Nanobody variants against a phage gp6-like head-tail connector protein

The starting design is a 116-residue nanobody that sits against a mostly helical surface of its target, a phage gp6-like head-tail connector protein. All structures and binding outcomes here are computed, and none has been tested by experiment.

Target sequence: MSVIDLATAKALLDVTHGFDDVKLQVLLDGAEAEAASYMNRPDLRGPWHAEGDSNSPPSSESAVPADVVLGVMLLMQAVYQAPPDDVPKLRAAAEVKLSPRRLGMGV

Starting binder sequence: EVQLVESGGGLVQPGRSLTLSCAASGFTVEWFLMGWYRQAPGKQRELVAAIYGGATYYADSVKGRFTISRDNAKNSIYLQMNSLRPEDTALYYCAASYAARNSKYWGQGTQVTVSS

The predicted pose of the binder on its target:
Amino acid sequence: MSVIDLATAKALLDVTHGFDDVKLQVLLDGAEAEAASYMNRPDLRGPWHAEGDSNSPPSSESAVPADVVLGVMLLMQAVYQAPPDDVPKLRAAAEVKLSPRRLGMGV
Amino acid sequence: EVQLVESGGGLVQPGRSLTLSCAASGFTVEWFLMGWYRQAPGKQRELVAAIYGGATYYADSVKGRFTISRDNAKNSIYLQMNSLRPEDTALYYCAASYAARNSKYWGQGTQVTVSS
């Protein structure tokens, strides 16, 4: 379901055990869906502009942009690791990373 | 102050339906992994269903019969339980997970009894 694989997400969260894999997969799927919704997209599969080339046509074959990955990971950090009082700040930071990729902002 | 208040439990006949509700205060359900757990007498508490974002999880024993949902405006989650069986008899708990170390806020539970 998720575009970001669980192993990558765990590495970015510094999770080295497997005890939470079911929980983490639900969180990753939910965080990707939340990020997609914020960007007015159905999912994270694209199309995206090629990395480093905003002048090219967007492509469904392009990798998920690094800023989108970071936005998803901030949402996961907020829900998985953060003390409850830090959650609003991490969610706001995620929106900052996702905002440049939002669709439909001009309408 | 964090609180979780379950309601909707009761005695029902096999094959019938029941909806559990969990009203939360002191935190935003949308921002946390919310779940329903159950504990039958003499058994360990088990995760039944969980929700975060648009993603859901169900234990194999309840897939296709139970549906978890979330209403962010009411700061609540629900468990729709269809085709109830005697094996579903348990004390049902709402829980919110936070931080990595299995930290949870728990409700006090609502009893579901499925019996002729």
């Amino acid at each position: 379901m998720s575009v970001i694989d669980l192993a990558t997400a765990k590495a970015l969260l510094d999770v080295t055990h497997g005890f939470d894999d079911v929980k983490l997969q639900v969180l990753l799927d939910g965080a990707e869906a939340e990020a997609a919704s914020y960007m007015n997209r159905p999912d994270l599969r694209g199309p995206w502009h090629a990395e480093g080339d905003s002048n090219s046509p967007p492509s469904s074959e392009s990798a998920v942009p690094a800023d989108v990955v970071l936005g998803v990971m901030l949402l996961m950090q907020a829900v998985y690791q953060a003390p409850p009082d830090d959650v609003p700040k991490l969610r706001a930071a995620a929106e900052v990373k996702l905002s440049p990729r939002r669709l439909g902002m001009g309408v | 102050e964090v609180q979780l208040v379950e309601s909707g439990g009761g005695l029902v006949q096999p094959g019938r339906s029941l909806t559990l509700s969990c009203a939360a205060s002191g935190f935003t359900v949308e921002w946390f992994l919310m779940g329903w757990y159950r504990q039958a007498p003499g058994k360990q508490r088990e995760l039944v269903a969980a929700i975060y974002g648009g993603a859901t999880y169900y234990a194999d024993s309840v897939k296709g019969r139970f549906t978890i949902s979330r209403d962010n405006a009411k700061n609540s989650i629900y468990l729709q339980m269809n085709s109830l069986r005697p094996e579903d008899t348990a004390l049902y708990y709402c829980a919110a997970s936070y931080a990595a170390r299995n930290s949870k806020y728990w409700g006090q539970g609502t009893q579901v009894t499925v019996s002729s």

Residues are numbered sequentially along each chain, not by an antibody scheme. In the binder's CDR1 loop, W31 and F32 meet the target between P84 and R91, while L33 lies against target K23 and L27. In CDR2, Y52, A55 and Y57 line the helical stretch from target V22 to E34. In CDR3, Y98 rests on target P84, and A100 forms a backbone hydrogen bond with target Y80. Each round makes one mutation in the running best, which at first is the starting design.

Round 1. S97G removes the side chain of a CDR3 serine that only brushes target K23 and V79. What consequence does S97G have for binding? Prediction: Binding becomes weaker. The variant cannot be placed on the target with confidence. Such light contacts hardly explain the loss, so the serine may matter more for holding the base of CDR3 in shape.

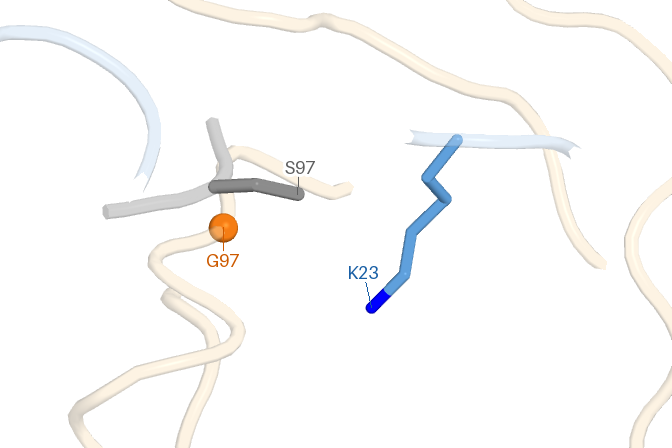
S97G near target K23, with the old side chain in gray, the new one in orange and the target's residues in blue. Dashes in these pictures mark polar contacts in a single prediction; the text counts only contacts that most of the models share.

Round 2. W31Q puts glutamine in place of the CDR1 tryptophan that lies against target V87, P88 and R91. After W31Q, how well does this binder bind? Prediction: Probably less well than before. No reliable bound arrangement emerges. Valine, proline and the long arm of arginine all suit a broad aromatic face, which a flexible, polar glutamine presumably cannot replace.

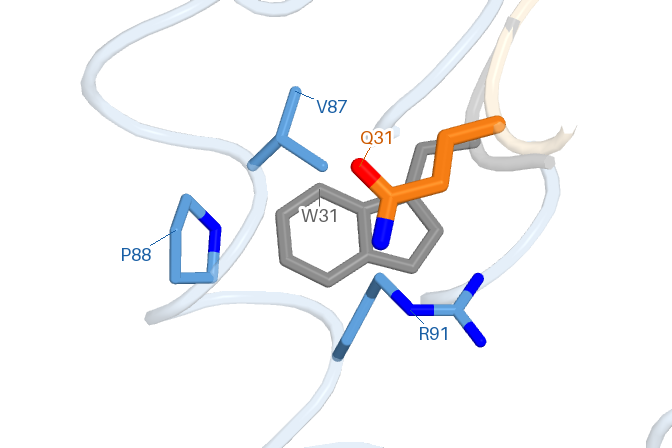
W31Q with target V87, P88 and R91.

Round 3. Y57I swaps the CDR2 tyrosine touching target V22 and V26 for isoleucine. Is the Y57I variant worth synthesizing if the goal is tighter binding? Prediction: Yes, likely worth it. I57 keeps the contact with target V26 and gives up V22. A compact, branched hydrocarbon may fit against that valine more neatly than the ring does. Y57I joins the running best.

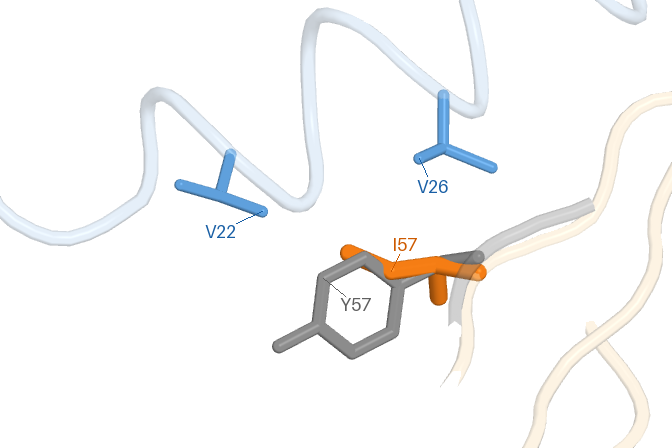
Y57I with target V22 and V26.

Round 4. G53M adds a long side chain in CDR2, where glycine just grazes target G30 and A33. Is G53M harmful or helpful? Prediction: Very harmful, apparently. The complex can no longer be modelled with confidence. The loop passes close to the target helix here, probably leaving no room for methionine.

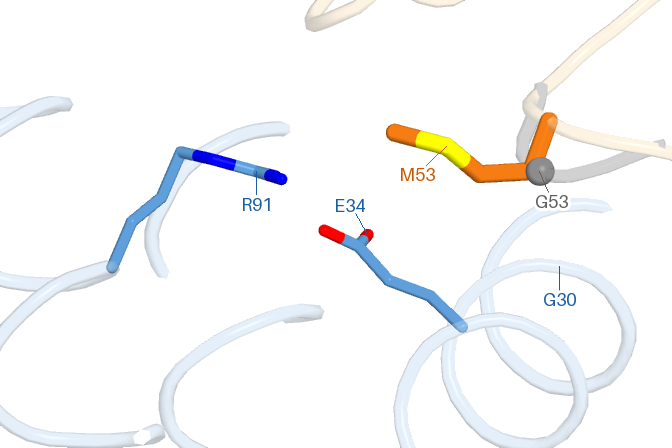
G53M with target G30, E34 and R91.

Round 5. A99F places an aromatic ring in CDR3, where alanine is in light contact with target Y80, Q81 and A82. Put plainly, does A99F help or harm binding? Prediction: It harms, by a wide margin. The variant finds no dependable placement. The bulky ring may push the loop away and disturb the neighbouring backbone hydrogen bond between binder A100 and target Y80.

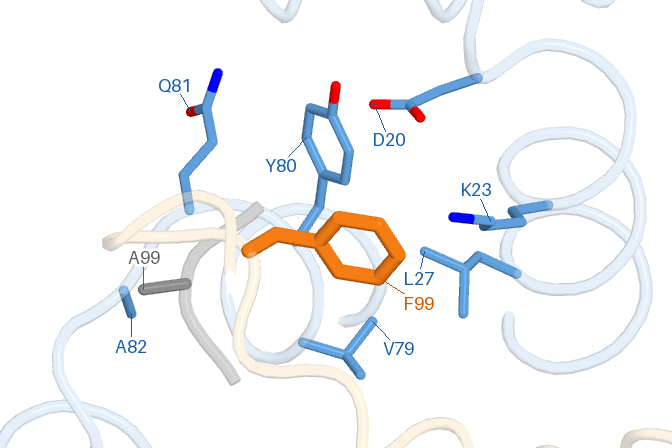
A99F with target residues including K23, Y80, Q81 and A82.

Round 6. E30S replaces a CDR1 glutamate, which lies near the likewise acidic target E34, with serine. Is it correct to say that the E30S variant outperforms the running best in binding? Prediction: Yes, it outperforms it. S30 makes only glancing contact with target E34, so the gain probably comes from removing repulsion between negative charges. The running best now carries Y57I+E30S.

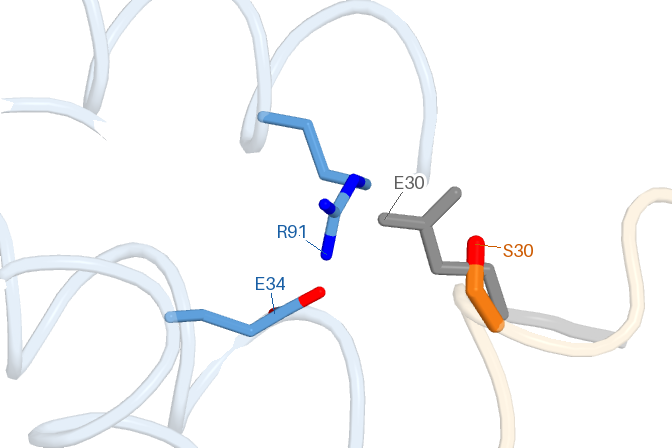
E30S with target E34 and R91.

Round 7. A55L enlarges a CDR2 alanine that, in the running best, sits against target V26 and D29. What does A55L do to binding? Prediction: Binding becomes much weaker. The binder's position on the target is now uncertain. Alanine seems to fill the available space already, and leucine may crowd the helix while pressing hydrocarbon against a charged aspartate.

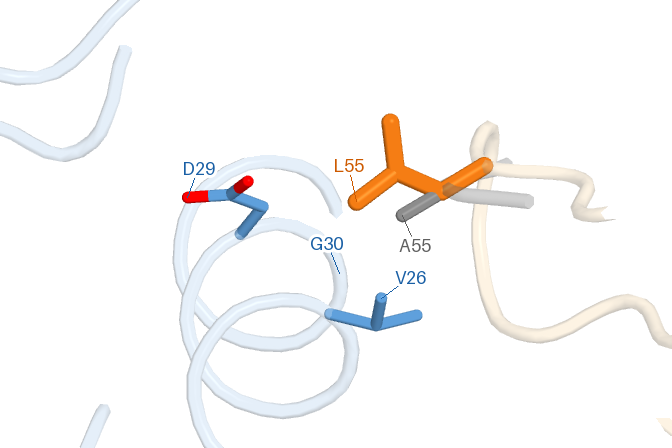
A55L with target V26, D29 and G30.

Round 8. G53N introduces an amide at the CDR2 glycine, which now skims target G30, A33 and E34. After G53N, how well does this binder bind? Prediction: Probably less well than before. N53 rests against target G30 and forms hydrogen bonds to its backbone and to target E34, while binder F32 loses its contact with target P84. The new bonds apparently do not repay the cost of fitting a side chain here, which may include a shift felt elsewhere in the interface.

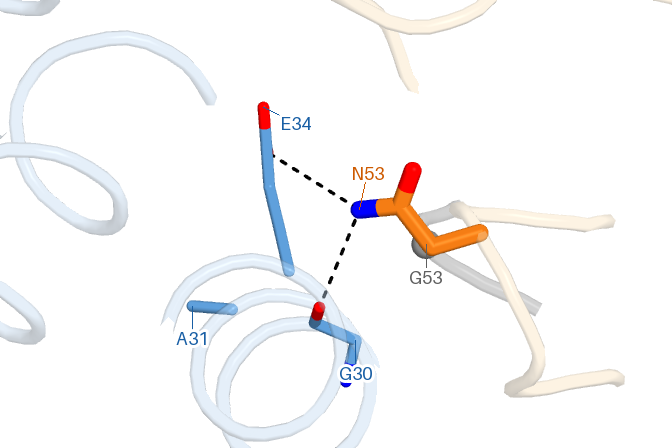
G53N with target G30, A31 and E34.

Round 9. W31Y exchanges the CDR1 tryptophan over target V87, P88 and R91 for tyrosine. Is the W31Y variant worth making for tighter binding? Prediction: Probably not; binding looks unchanged. Y31 meets the same target residues, which suggests that either flat aromatic side chain can cover this patch. The running best keeps W31.

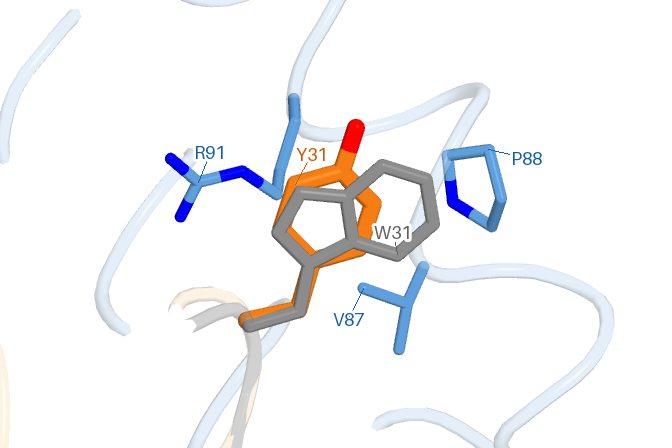
W31Y with target V87, P88 and R91.

Round 10. W31L puts a branched hydrocarbon where the same tryptophan meets target V87, P88 and R91. Is W31L harmful or helpful? Prediction: Strongly harmful, it appears. No trustworthy model of the complex results. Set beside the tyrosine variant, this implies that hydrophobicity is not enough and that the reach and flatness of a ring matter.

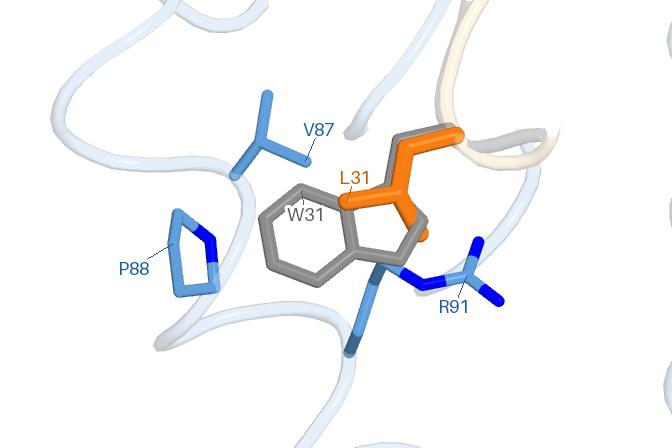
W31L with target V87, P88 and R91.

Round 11. A99Y brings tyrosine to the CDR3 position where alanine lightly meets target Y80, Q81 and A82. In plain terms, does A99Y help or harm binding? Prediction: It harms. Y99 does settle against target A82 and P83, so the contacts alone do not explain the loss. Making room for the ring may strain the loop by more than the added contact is worth.

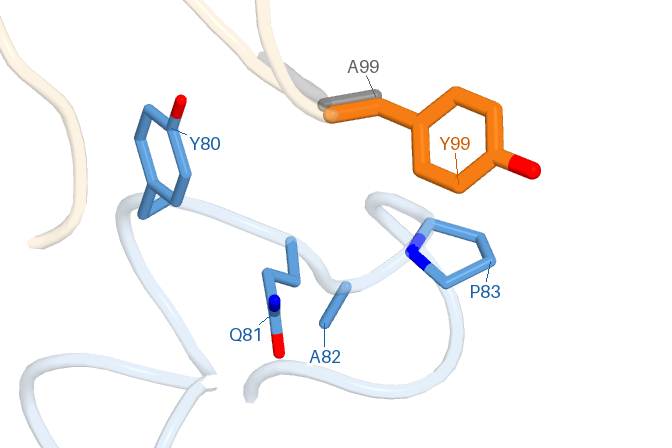
A99Y with target Y80, Q81, A82 and P83.

Round 12. F32M substitutes methionine for the CDR1 phenylalanine that rests on target P84 and V87. Is it correct that the F32M variant outperforms the running best in binding? Prediction: No, it underperforms. M32 leaves those residues and only just reaches target V79. The rigid ring probably covers the proline and valine in a way that a slim, flexible chain does not.

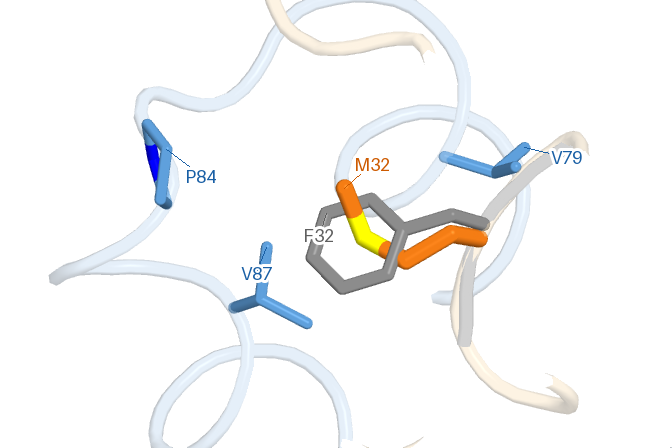
F32M with target V79, P84 and V87.

Round 13. A99I sets isoleucine in place of the CDR3 alanine that brushes target Y80, Q81 and A82. What consequence does A99I have for binding? Prediction: Binding becomes far weaker. The variant has no convincing bound position. Isoleucine shares extra bulk with phenylalanine and tyrosine, so size is a likelier problem here than aromatic character.

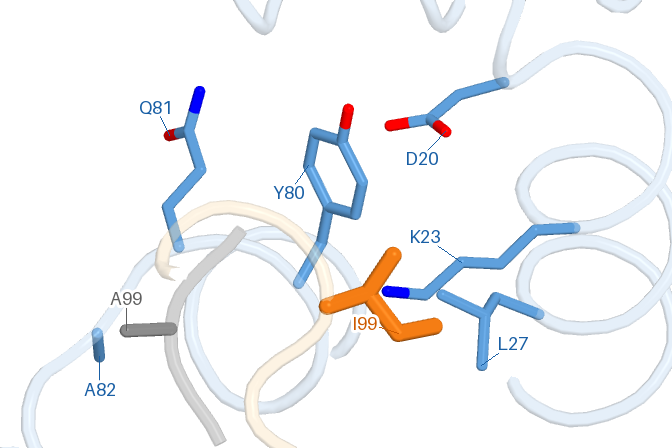
A99I, laid onto the earlier design's pose, with target residues including K23, Y80, Q81 and A82.

Round 14. G53A adds a methyl group to the CDR2 glycine that grazes target G30, A33 and E34. After G53A, how well does this binder bind? Prediction: Probably less well than before. A53 makes firmer contact with target G30, to no evident benefit. Even a methyl may hold the loop off the helix, or the turn may need a backbone shape that glycine adopts most easily.

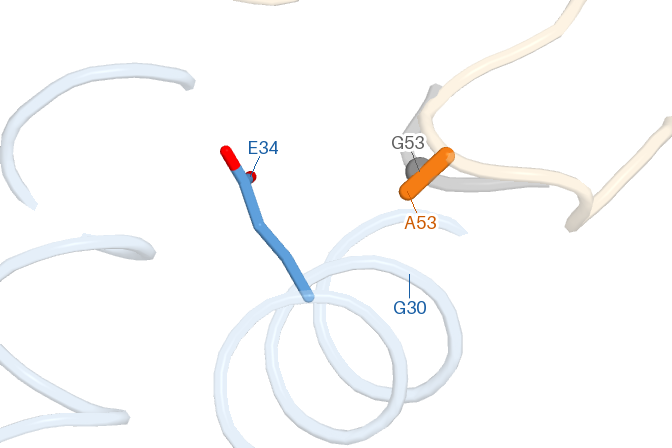
G53A with target G30 and E34.

Round 15. W31M gives CDR1 a methionine where tryptophan covers target V87, P88 and R91. Is the W31M variant worth synthesizing for tighter binding? Prediction: No, it probably binds much worse. Its placement is too uncertain for contacts to be read. Like glutamine and leucine, methionine lacks a ring, which supports the idea that this patch prefers an aromatic partner.

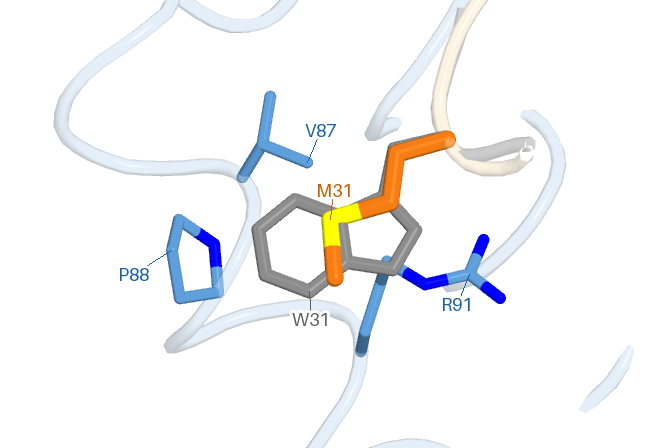
W31M with target V87, P88 and R91.

Round 16. G53D puts aspartate at the CDR2 glycine in faint contact with target G30, A33 and E34. Is G53D harmful or helpful? Prediction: Severely harmful, apparently. The modelling yields no reliable complex. Aspartate is close to asparagine in size yet fares worse, plausibly because it adds a negative charge near target E34 to the cost of replacing glycine.

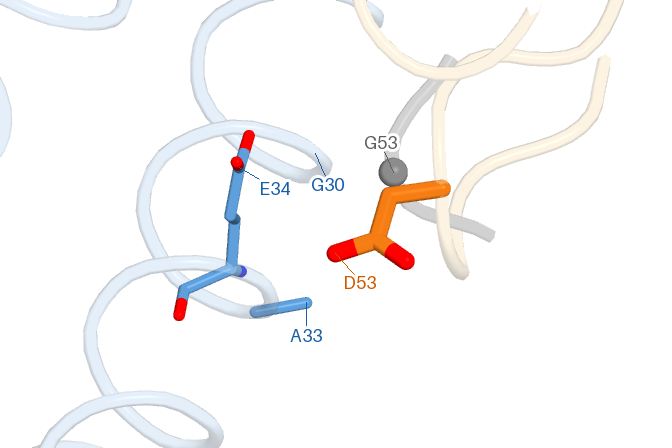
G53D with target G30, A33 and E34.

Round 17. A99G takes the methyl group off the CDR3 alanine that skims target Y80, Q81 and A82. Plainly, does A99G help or harm binding? Prediction: It helps. G99 keeps the same light contacts, while binder A100 loses its packing against target Y80 but retains the backbone hydrogen bond. The contacts do not account for the gain, though glycine may let the loop take a more relaxed shape. A99G joins the running best.

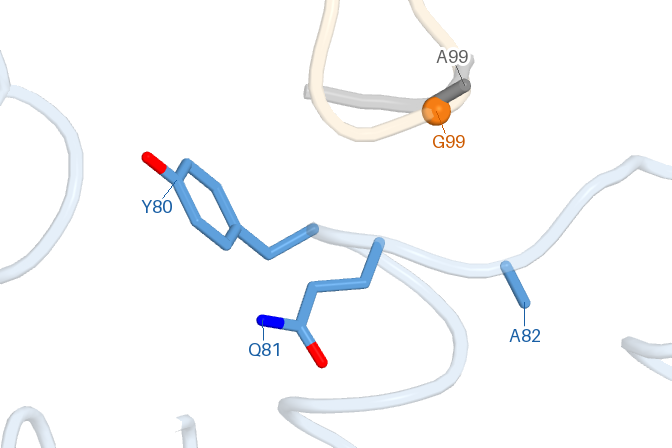
A99G with target Y80, Q81 and A82.

The best design of the series is E30S+Y57I+A99G, which is predicted to bind far better than the starting design.

Final binder sequence: EVQLVESGGGLVQPGRSLTLSCAASGFTVSWFLMGWYRQAPGKQRELVAAIYGGATIYADSVKGRFTISRDNAKNSIYLQMNSLRPEDTALYYCAASYGARNSKYWGQGTQVTVSS

Its interface is modelled with moderate confidence. Most of the starting contacts remain. Among the additions, binder N102 forms a hydrogen bond with target K23 and binder Y105 rests on target P84, though neither contact can be assigned to a particular mutation.

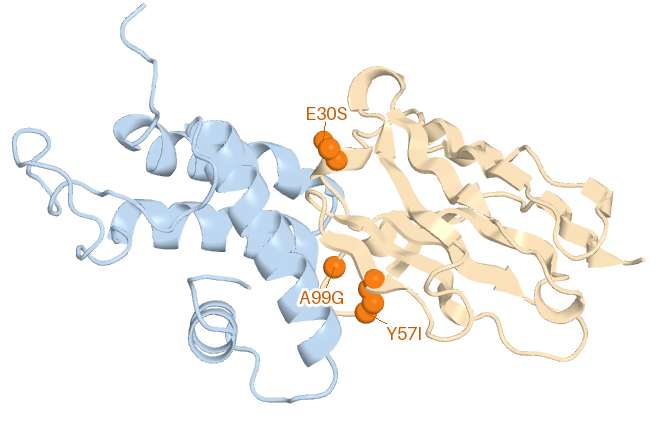
The whole final complex, with the target in pale blue, the binder in pale orange and the side chains that differ from the start as orange spheres.

What does this target want from a binder? The predictions favor aromatic cover for the target patch formed by P84, V87, P88 and R91. That means tryptophan or tyrosine at binder position 31 and phenylalanine at 32, with binder Y98 and Y105 also meeting target P84. Along the target helix from K23 to E34, they favor a compact hydrophobic isoleucine at binder position 57, a small alanine at 55 and glycine at 53. Binder L33 and Y52 also lie on this helix, with Y52 hydrogen-bonded to target E34, and the backbone of binder A100 holds target Y80. None of these three is varied here, so their importance is inferred from the models alone.

Elsewhere in the binder, the predictions favor neutral serine over glutamate at 30, glycine at 99, and serine over glycine at 97. They count against negative charge near target E34, non-aromatic replacements at binder positions 31 and 32, and added bulk at 53, 55 or 99, even where the larger side chain makes new contacts.